Mutating a nanobody against Staphylococcus protein VraC

Target, protein VraC from Staphylococcus: MQYSSTDGTENKVVRFQSSCVASYKKLFDITQYDNDEVPPLYCAKLWGQFELFQQFRHSTITLSKTNIEQIAKLKVNEDYIAQMTMLSCKIIKQYKRYQFLLEIYKNNSKCISINQTFIKKVENDTNN

Starting nanobody, numbered sequentially rather than by an antibody scheme: QVKLEESGGGLVQAGGSLRLSCAASGSTSIIAYMGWFRQAPGKEREFVADINLDGGILYYADSVKGRFTIYRDNYKNTVYLQMNSLKPEDTAVYYCNALVLFYWQNYWGQGTQVTVSS

Structure prediction before any mutation:
């Protein structure tokens, strides 16, 4: 799959399998959603499917902030477009700050937006 | 909670091989990644290899590509690191890592020492 390196955006077709979502709900005792509804935090699983995120995950980093905006319910067994964008990578004092945006679309309409901010201490952080 | 137990470390001569094992227990169905990091004395912990448990995607640090192989037991929550053509620079404590994406939680094993003598 071709990814745009100039804007750091990656798109994928995703589908939330009802059995997987049901298992998640049972494991975490989540009862406030309809049987066919995907809890918003379940979308965190999608981060592992994006190549944009894969290399980032190999650094020792800390999640510092999560903002969720949900506009429409997500349903199991339906196709969505998931878009991941690296919004920024900046150095602030002795820390490097990364912002990633995950957006889920149905028929070109945004259903959910999840912005996560990670930080990493800026020292010699590579392989030795 | 997730618990990780490493085994398989030891002393080996340069050019030799070792296989590390990491068994996960507890709430293992929520683990998105399992893999290995290592830390040599006086150095930062560094990534070695991991596997995405949903899609089977493998990733390796450049320093170990072609020498190390990560794989999973299909019937257990166990991940292995086959280390071939070992070099003295591979000497480190090797830590198993599991990442749960739902809460961005890393779990670490106790570490297993690998020592490669010249």
């Amino acid at each position: 799959m071709q990814y745009s390196s100039t804007d750091g955006t990656e798109n994928k077709v995703v589908r939330f399998q009802s059995s997987c979502v049901a298992s998640y709900k049972k494991l975490f005792d989540i009862t406030q959603y309809d049987n066919d509804e995907v809890p918003p935090l379940y979308c965190a699983k999608l981060w592992g499917q994006f190549e944009l995120f894969q290399q980032f995950r190999h650094s020792t980093i800390t999640l510092s902030k999560t903002n969720i905006e949900q506009i429409a319910k997500l349903k199991v067994n339906e196709d969505y477009i998931a878009q991941m964008t690296m919004l920024s990578c900046k150095i602030i004092k002795q820390y490097k700050r990364y912002q990633f945006l995950l957006e889920i679309y149905k028929n070109n309409s945004k259903c959910i937006s999840i912005n996560q901010t990670f930080i990493k201490k800026v020292e010699n952080d590579t392989n030795n | 909670q997730v618990k990780l137990e490493e085994s398989g470390g030891g002393l080996v001569q340069a050019g030799g091989s070792l296989r590390l094992s990491c068994a996960a227990s507890g709430s293992t169905s929520i683990i998105a990644y399992m893999g290995w990091f290592r830390q040599a004395p006086g150095k930062e912990r560094e990534f070695v290899a991991d596997i995405n448990l949903d899609g089977g995607i493998l990733y390796y640090a450049d320093s170990v590509k072609g020498r190390f192989t990560i794989y999973r037991d299909n019937y257990k929550n166990t991940v292995y690191l086959q280390m071939n053509s070992l070099k003295p620079e591979d000497t480190a404590v090797y830590y198993c890592n599991a990442l749960v994406l739902f809460y961005w939680q890393n779990y670490w094993g106790q570490g297993t020492q690998v020592t490669v003598s010249s």

All structures and effects on binding described here are computed predictions, not measurements.

The first candidate carries L99Y in the nanobody's CDR3 and is predicted to impair binding. In the starting design, L99 rests against target R57. With tyrosine there, the model cannot place the nanobody reliably, so there are no new contacts to interpret. The larger ring may be hard to accommodate among its present neighbours. The starting design remains the parent, the best design so far and the base for each new candidate.

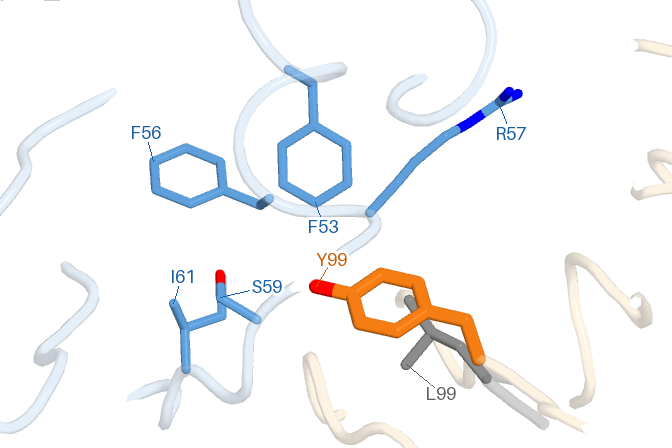
L99Y near target F53, R57 and I61, with the old side chain gray, the new one orange and target residues blue. Dashes in these pictures mark polar contacts in a single prediction; a bond that most other predictions lack is treated as absent in the text.

D54F+Y103F, spanning CDR2 and CDR3, comes out behind in the prediction. The parent's D54 only grazes target K45, while its Y103 lies against target F28. The candidate has no dependable binding geometry. Removing a negative charge near a lysine could be costly, as could losing the tyrosine hydroxyl, but the pair does not separate these effects. Both mutations are dropped.

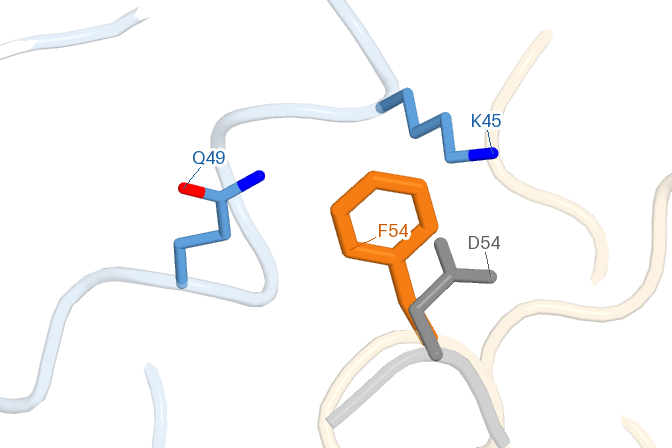
D54F near target K45 and Q49, with the variant laid onto the parent's pose.

With Y33E in CDR1, the nanobody is less likely to bind, by the model. Its Y33 lies against target G48, Q54 and R57, and hydrogen-bonds to Q54 and the G48 backbone. Glutamate could in principle pair with R57, but the model settles on no clear arrangement. A flexible acid is probably a poor substitute for a broad ring here, and the parent stands.

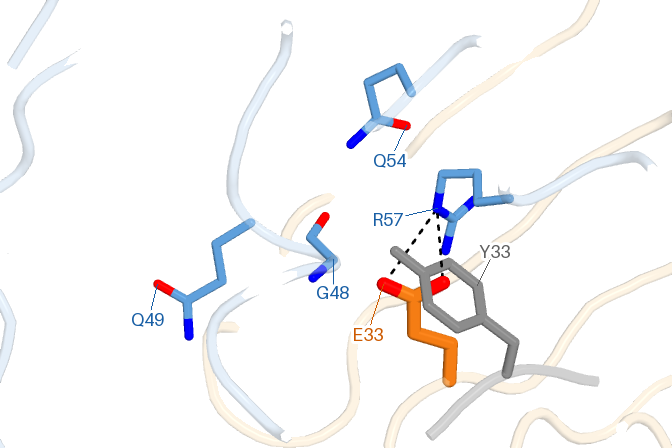
Y33E beside target G48, Q49, Q54 and R57.

Next comes Y59R+W104E, which is predicted to impair binding. In the parent, Y59 of CDR2 touches target H58, and W104 of CDR3 sits on a hydrophobic patch formed by target F53, I61, L63 and F118. The candidate's placement is uncertain. Burying a carboxylate against such a patch is generally unfavorable, though the arginine may share the blame. Neither mutation is kept.

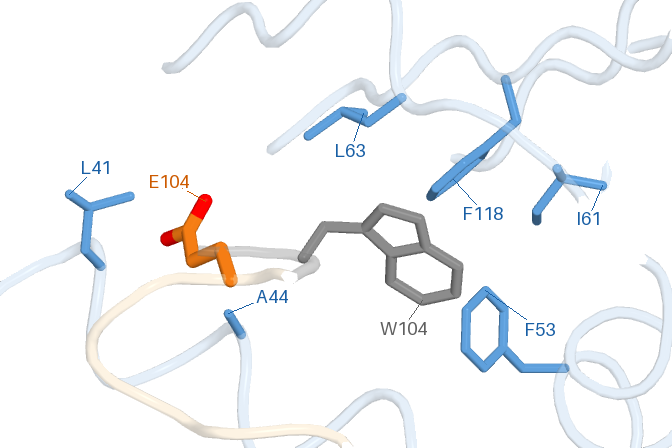
W104E among target L41, A44, F53, I61, L63 and F118, with the variant laid onto the parent's pose.

The candidate Y33F+L99Y comes out ahead in the prediction. Lacking the hydroxyl, the nanobody's F33 gives up the hydrogen bonds of Y33 but stays against target G48 and R57. Its Y99 keeps the contact with R57 and also reaches target F53, while its W104 trades target I61 for W47. Since L99Y alone fell behind, its effect may depend on position 33, with both side chains meeting the same arginine. Y33F is not tested alone, so it could also account for the gain by itself. This candidate becomes the parent.

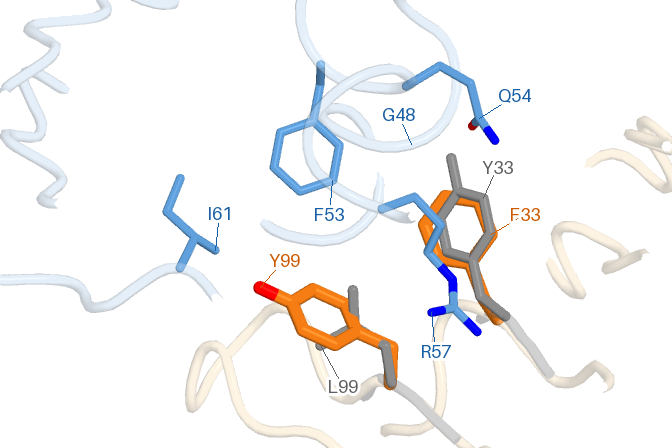
Y33F+L99Y with target G48, F53, Q54, R57 and I61.

G55T, in CDR2, is predicted to improve binding. Neither the glycine nor the threonine makes lasting contact with the target. Elsewhere, nanobody D50 gains a hydrogen bond to target H58, and nanobody N97 loses one to target R57. Threonine restricts the backbone more than glycine and might steady the loop, but the contacts do not clearly explain the gain. G55T is carried forward.

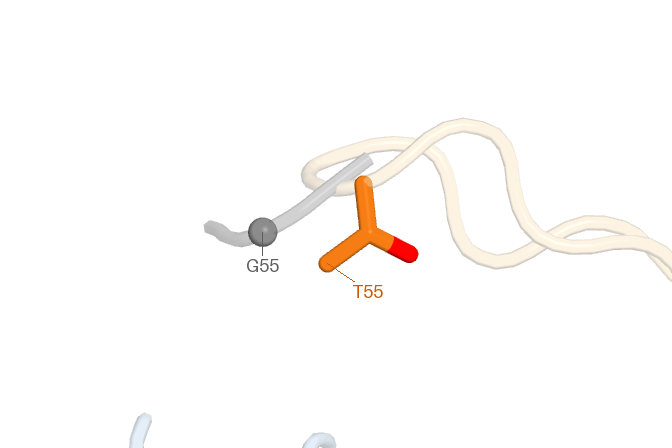
G55T, with no target residue close enough to be drawn.

Adding A32D in CDR1 makes the nanobody more likely to bind, by the model. The alanine has no consistent partner, whereas the aspartate forms a salt bridge with target K45. An idle position now offers a complementary charge to a nearby lysine, which plausibly accounts for the gain. A32D joins the parent.

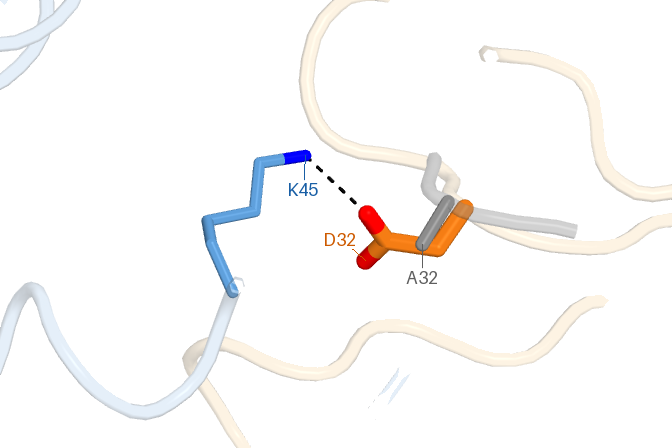
A32D beside target K45.

The CDR2 mutation D50L comes out behind in the prediction. The parent's D50 forms a salt bridge with target R57 and a hydrogen bond with target H58; leucine merely leans on R57. The salt bridge from nanobody D54 to target K45 also disappears. In exchange, nanobody N97 regains its hydrogen bond to R57 and nanobody L101 meets target A44 and F53. These gains apparently cannot replace the lost charge pairs, and D50 stays.

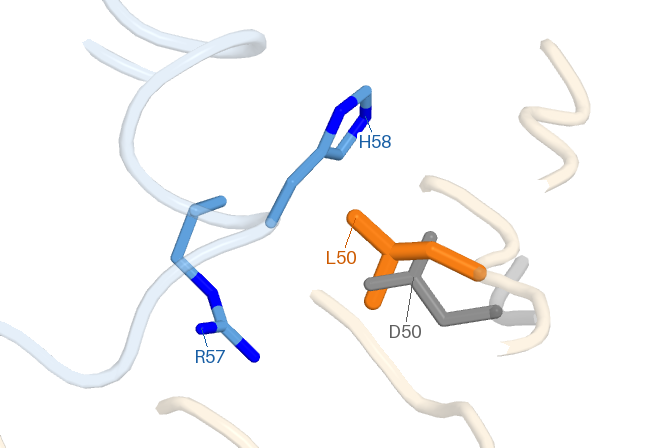
D50L next to target R57 and H58.

Y103D leaves predicted binding about the same. The nanobody's tyrosine lies against target F28, and the aspartate finds no regular partner, while nanobody L101 picks up target A44 and F53. Either the F28 contact contributes little or the new contacts offset its loss. The parent is unchanged.

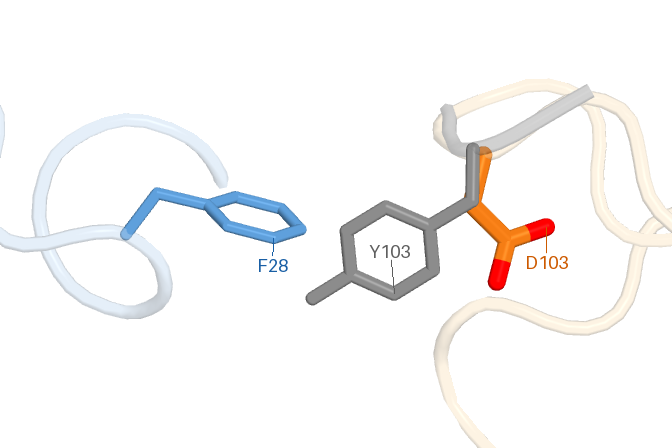
Y103D near target F28.

F33N is predicted to impair binding. The parent's F33 spans target G48, Q54 and R57, but asparagine retains only G48, hydrogen-bonding to its backbone. The nanobody shifts: its F47, D50 and Y59 all let go of target H58, its D50 moves against target Q54, and its T55 and I57 meet target Q49. The ring seems to help hold the nanobody's orientation in a way that a small polar side chain cannot. F33 is retained.

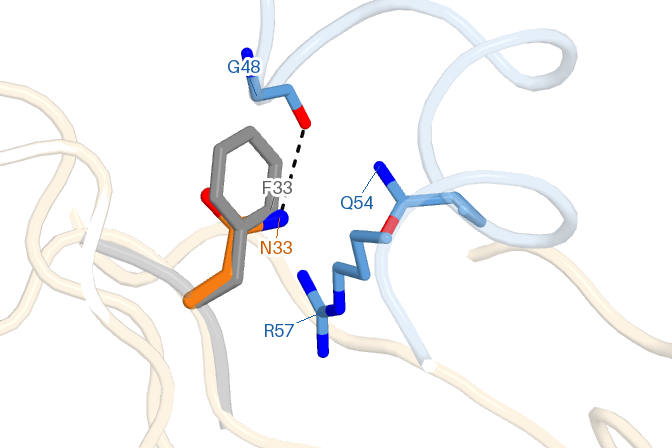
F33N with target G48, Q54 and R57, the old binder laid onto the new pose.

With N52H in CDR2, the nanobody is about as likely to bind as the parent, by the model. The asparagine only brushes target G48, and the histidine sits more fully against it. That closer contact brings no evident benefit, so the mutation is not adopted.

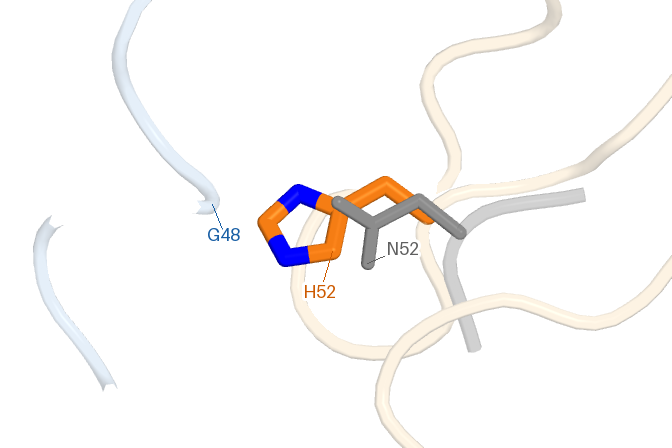
N52H beside target G48.

W104L comes out far behind in the prediction. The parent's tryptophan covers target A44, W47, F53, L63, Q116 and F118. Leucine keeps L63 and F118 and adds I61, but leaves the rest. The nanobody also moves, losing contacts from its F33 to target Q54 and from its D50 and Y59 to target H58, while its T55, L101 and F102 gain target Q49, F53 and A44, respectively. Hydrophobicity alone seems insufficient at a site that accommodates the whole indole ring. W104 stays.

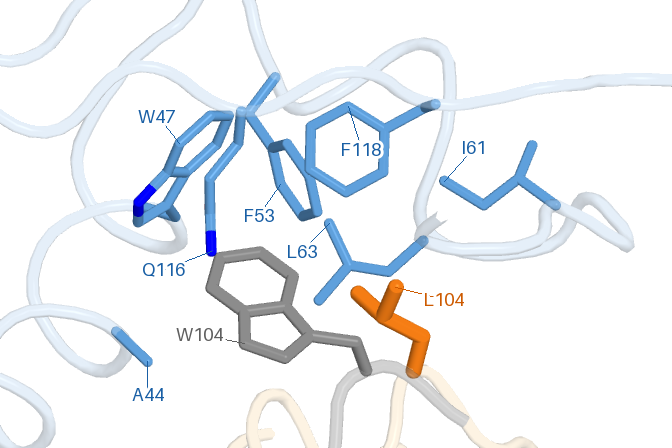
W104L among target A44, W47, F53, I61, L63, Q116 and F118.

For Y103R, the prediction is essentially level with the parent. Where the nanobody's tyrosine rests on target F28, arginine makes only glancing contact. With either charge tolerated, position 103 appears to contribute little to the interface. The parent keeps its tyrosine.

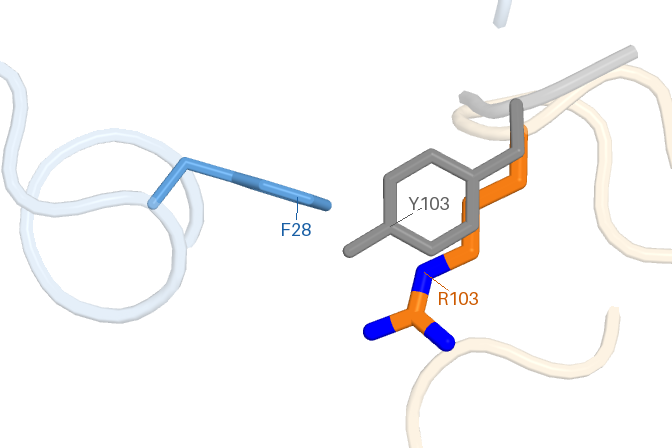
Y103R near target F28.

Y99H is predicted to impair binding greatly. The nanobody's Y99 lies along target R57, whereas histidine holds no lasting contact with the target. Nanobody F33 loses target Q54, and nanobody W104 leaves target A44 and W47 for I61, where it hydrogen-bonds to the backbone. The smaller, more polar ring probably fails both to cover R57 and to support the neighbouring aromatic residues. The mutation is discarded.

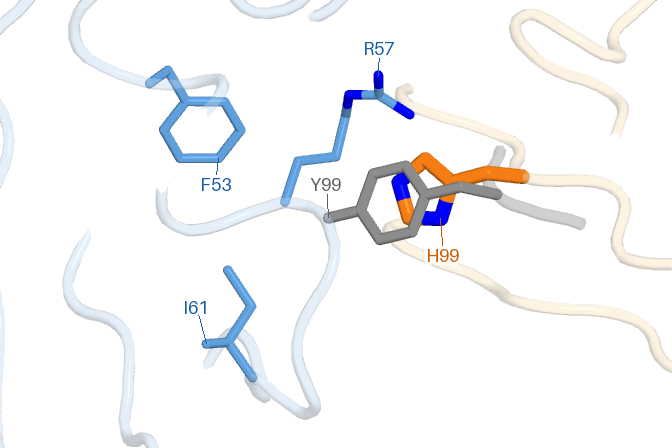
Y99H with target F53, R57 and I61.

The W104V candidate is much less likely to bind, by the model. Valine touches only target L63 and F118, giving up the tryptophan's contacts with A44, W47, F53 and Q116. A new contact between nanobody L101 and target G48 does not compensate. As with leucine, the likely cause is a side chain too small for the site, and the parent stands.

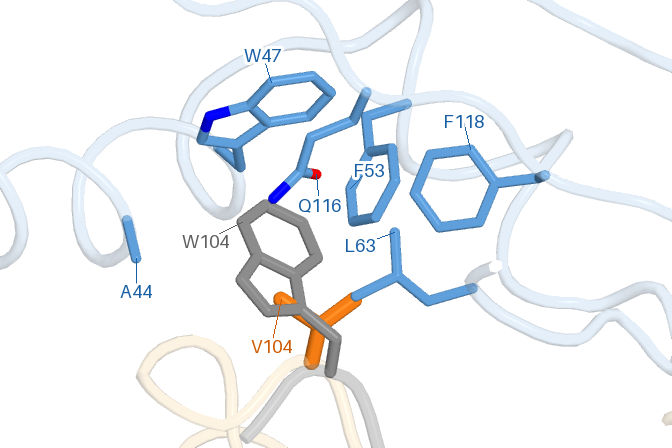
W104V among target A44, W47, F53, L63, Q116 and F118.

Y103F+N106H, both in CDR3, makes no real difference to predicted binding. The nanobody's F103 rests on target F28 just as the tyrosine does. Its N106 only skims target T60 and I61, while H106 hydrogen-bonds to the backbone of target R57, with no net advantage for the pair. The result hints that D54F was the costly half of D54F+Y103F, although the parent has changed since then. Neither mutation is carried forward.

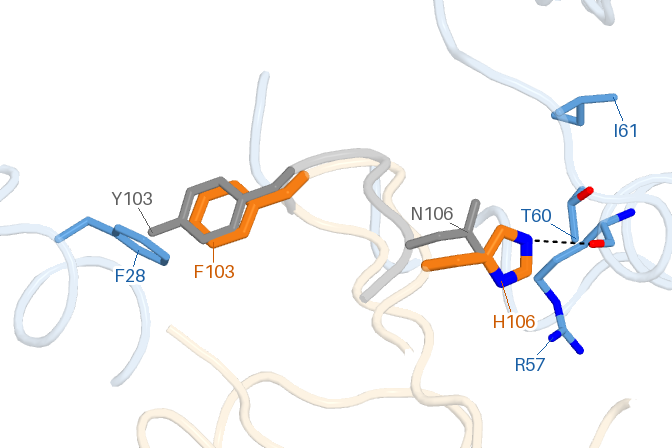
Y103F+N106H with target F28, R57, T60 and I61.

F33R comes out far behind in the prediction. The parent's phenylalanine lies across target G48, Q54 and R57, and with arginine the model finds no reliable way to seat the nanobody. Losing the ring and bringing a positive charge close to R57 are both plausible causes. The parent is kept.

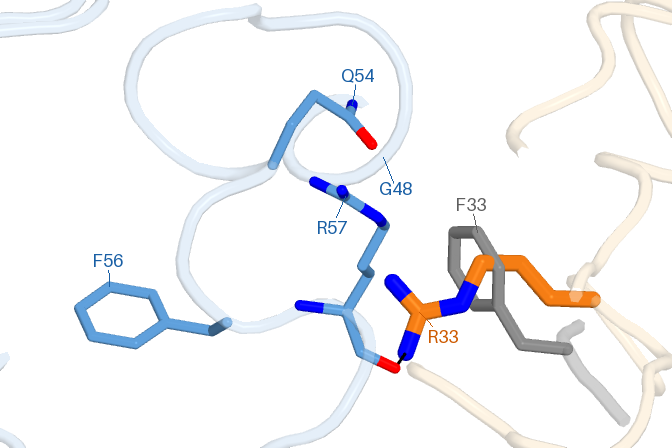
F33R near target G48, Q54, F56 and R57.

The best design overall carries A32D+Y33F+G55T+L99Y. It comes out far ahead of the starting nanobody in the prediction, although the model has only moderate confidence in its interface.

Final nanobody: QVKLEESGGGLVQAGGSLRLSCAASGSTSIIDFMGWFRQAPGKEREFVADINLDTGILYYADSVKGRFTIYRDNYKNTVYLQMNSLKPEDTAVYYCNAYVLFYWQNYWGQGTQVTVSS

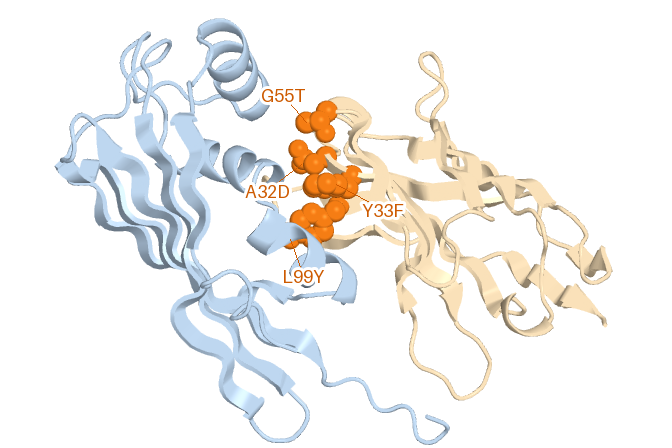
The final complex, with the target pale blue, the nanobody pale orange and side chains that differ from the start as orange spheres.

Against VraC, the predictions favor an aromatic core flanked by acidic side chains. Nanobody position 104 calls for tryptophan, which covers the largely hydrophobic site around target W47, F53, L63 and F118. Phenylalanine at nanobody position 33, across target G48, Q54 and R57, works well together with tyrosine at 99, which also meets R57; that tyrosine is unfavorable while position 33 is still tyrosine. Nanobody F102 lies against target Y24, F28, Y42 and K45, but its importance is untested.

Around this core, the model favors aspartates facing the target's basic residues: nanobody D50 with R57 and H58, and nanobody D32 with K45, which D54 also engages. Threonine is preferred to glycine at nanobody position 55, despite making no steady contact. Position 103 tolerates varied chemistry, and histidine at 52 changes little. The choices to avoid, by these predictions, are smaller aliphatic residues at 104, charged or small polar residues at 33, histidine at 99, and a hydrophobic replacement for the acid at 50.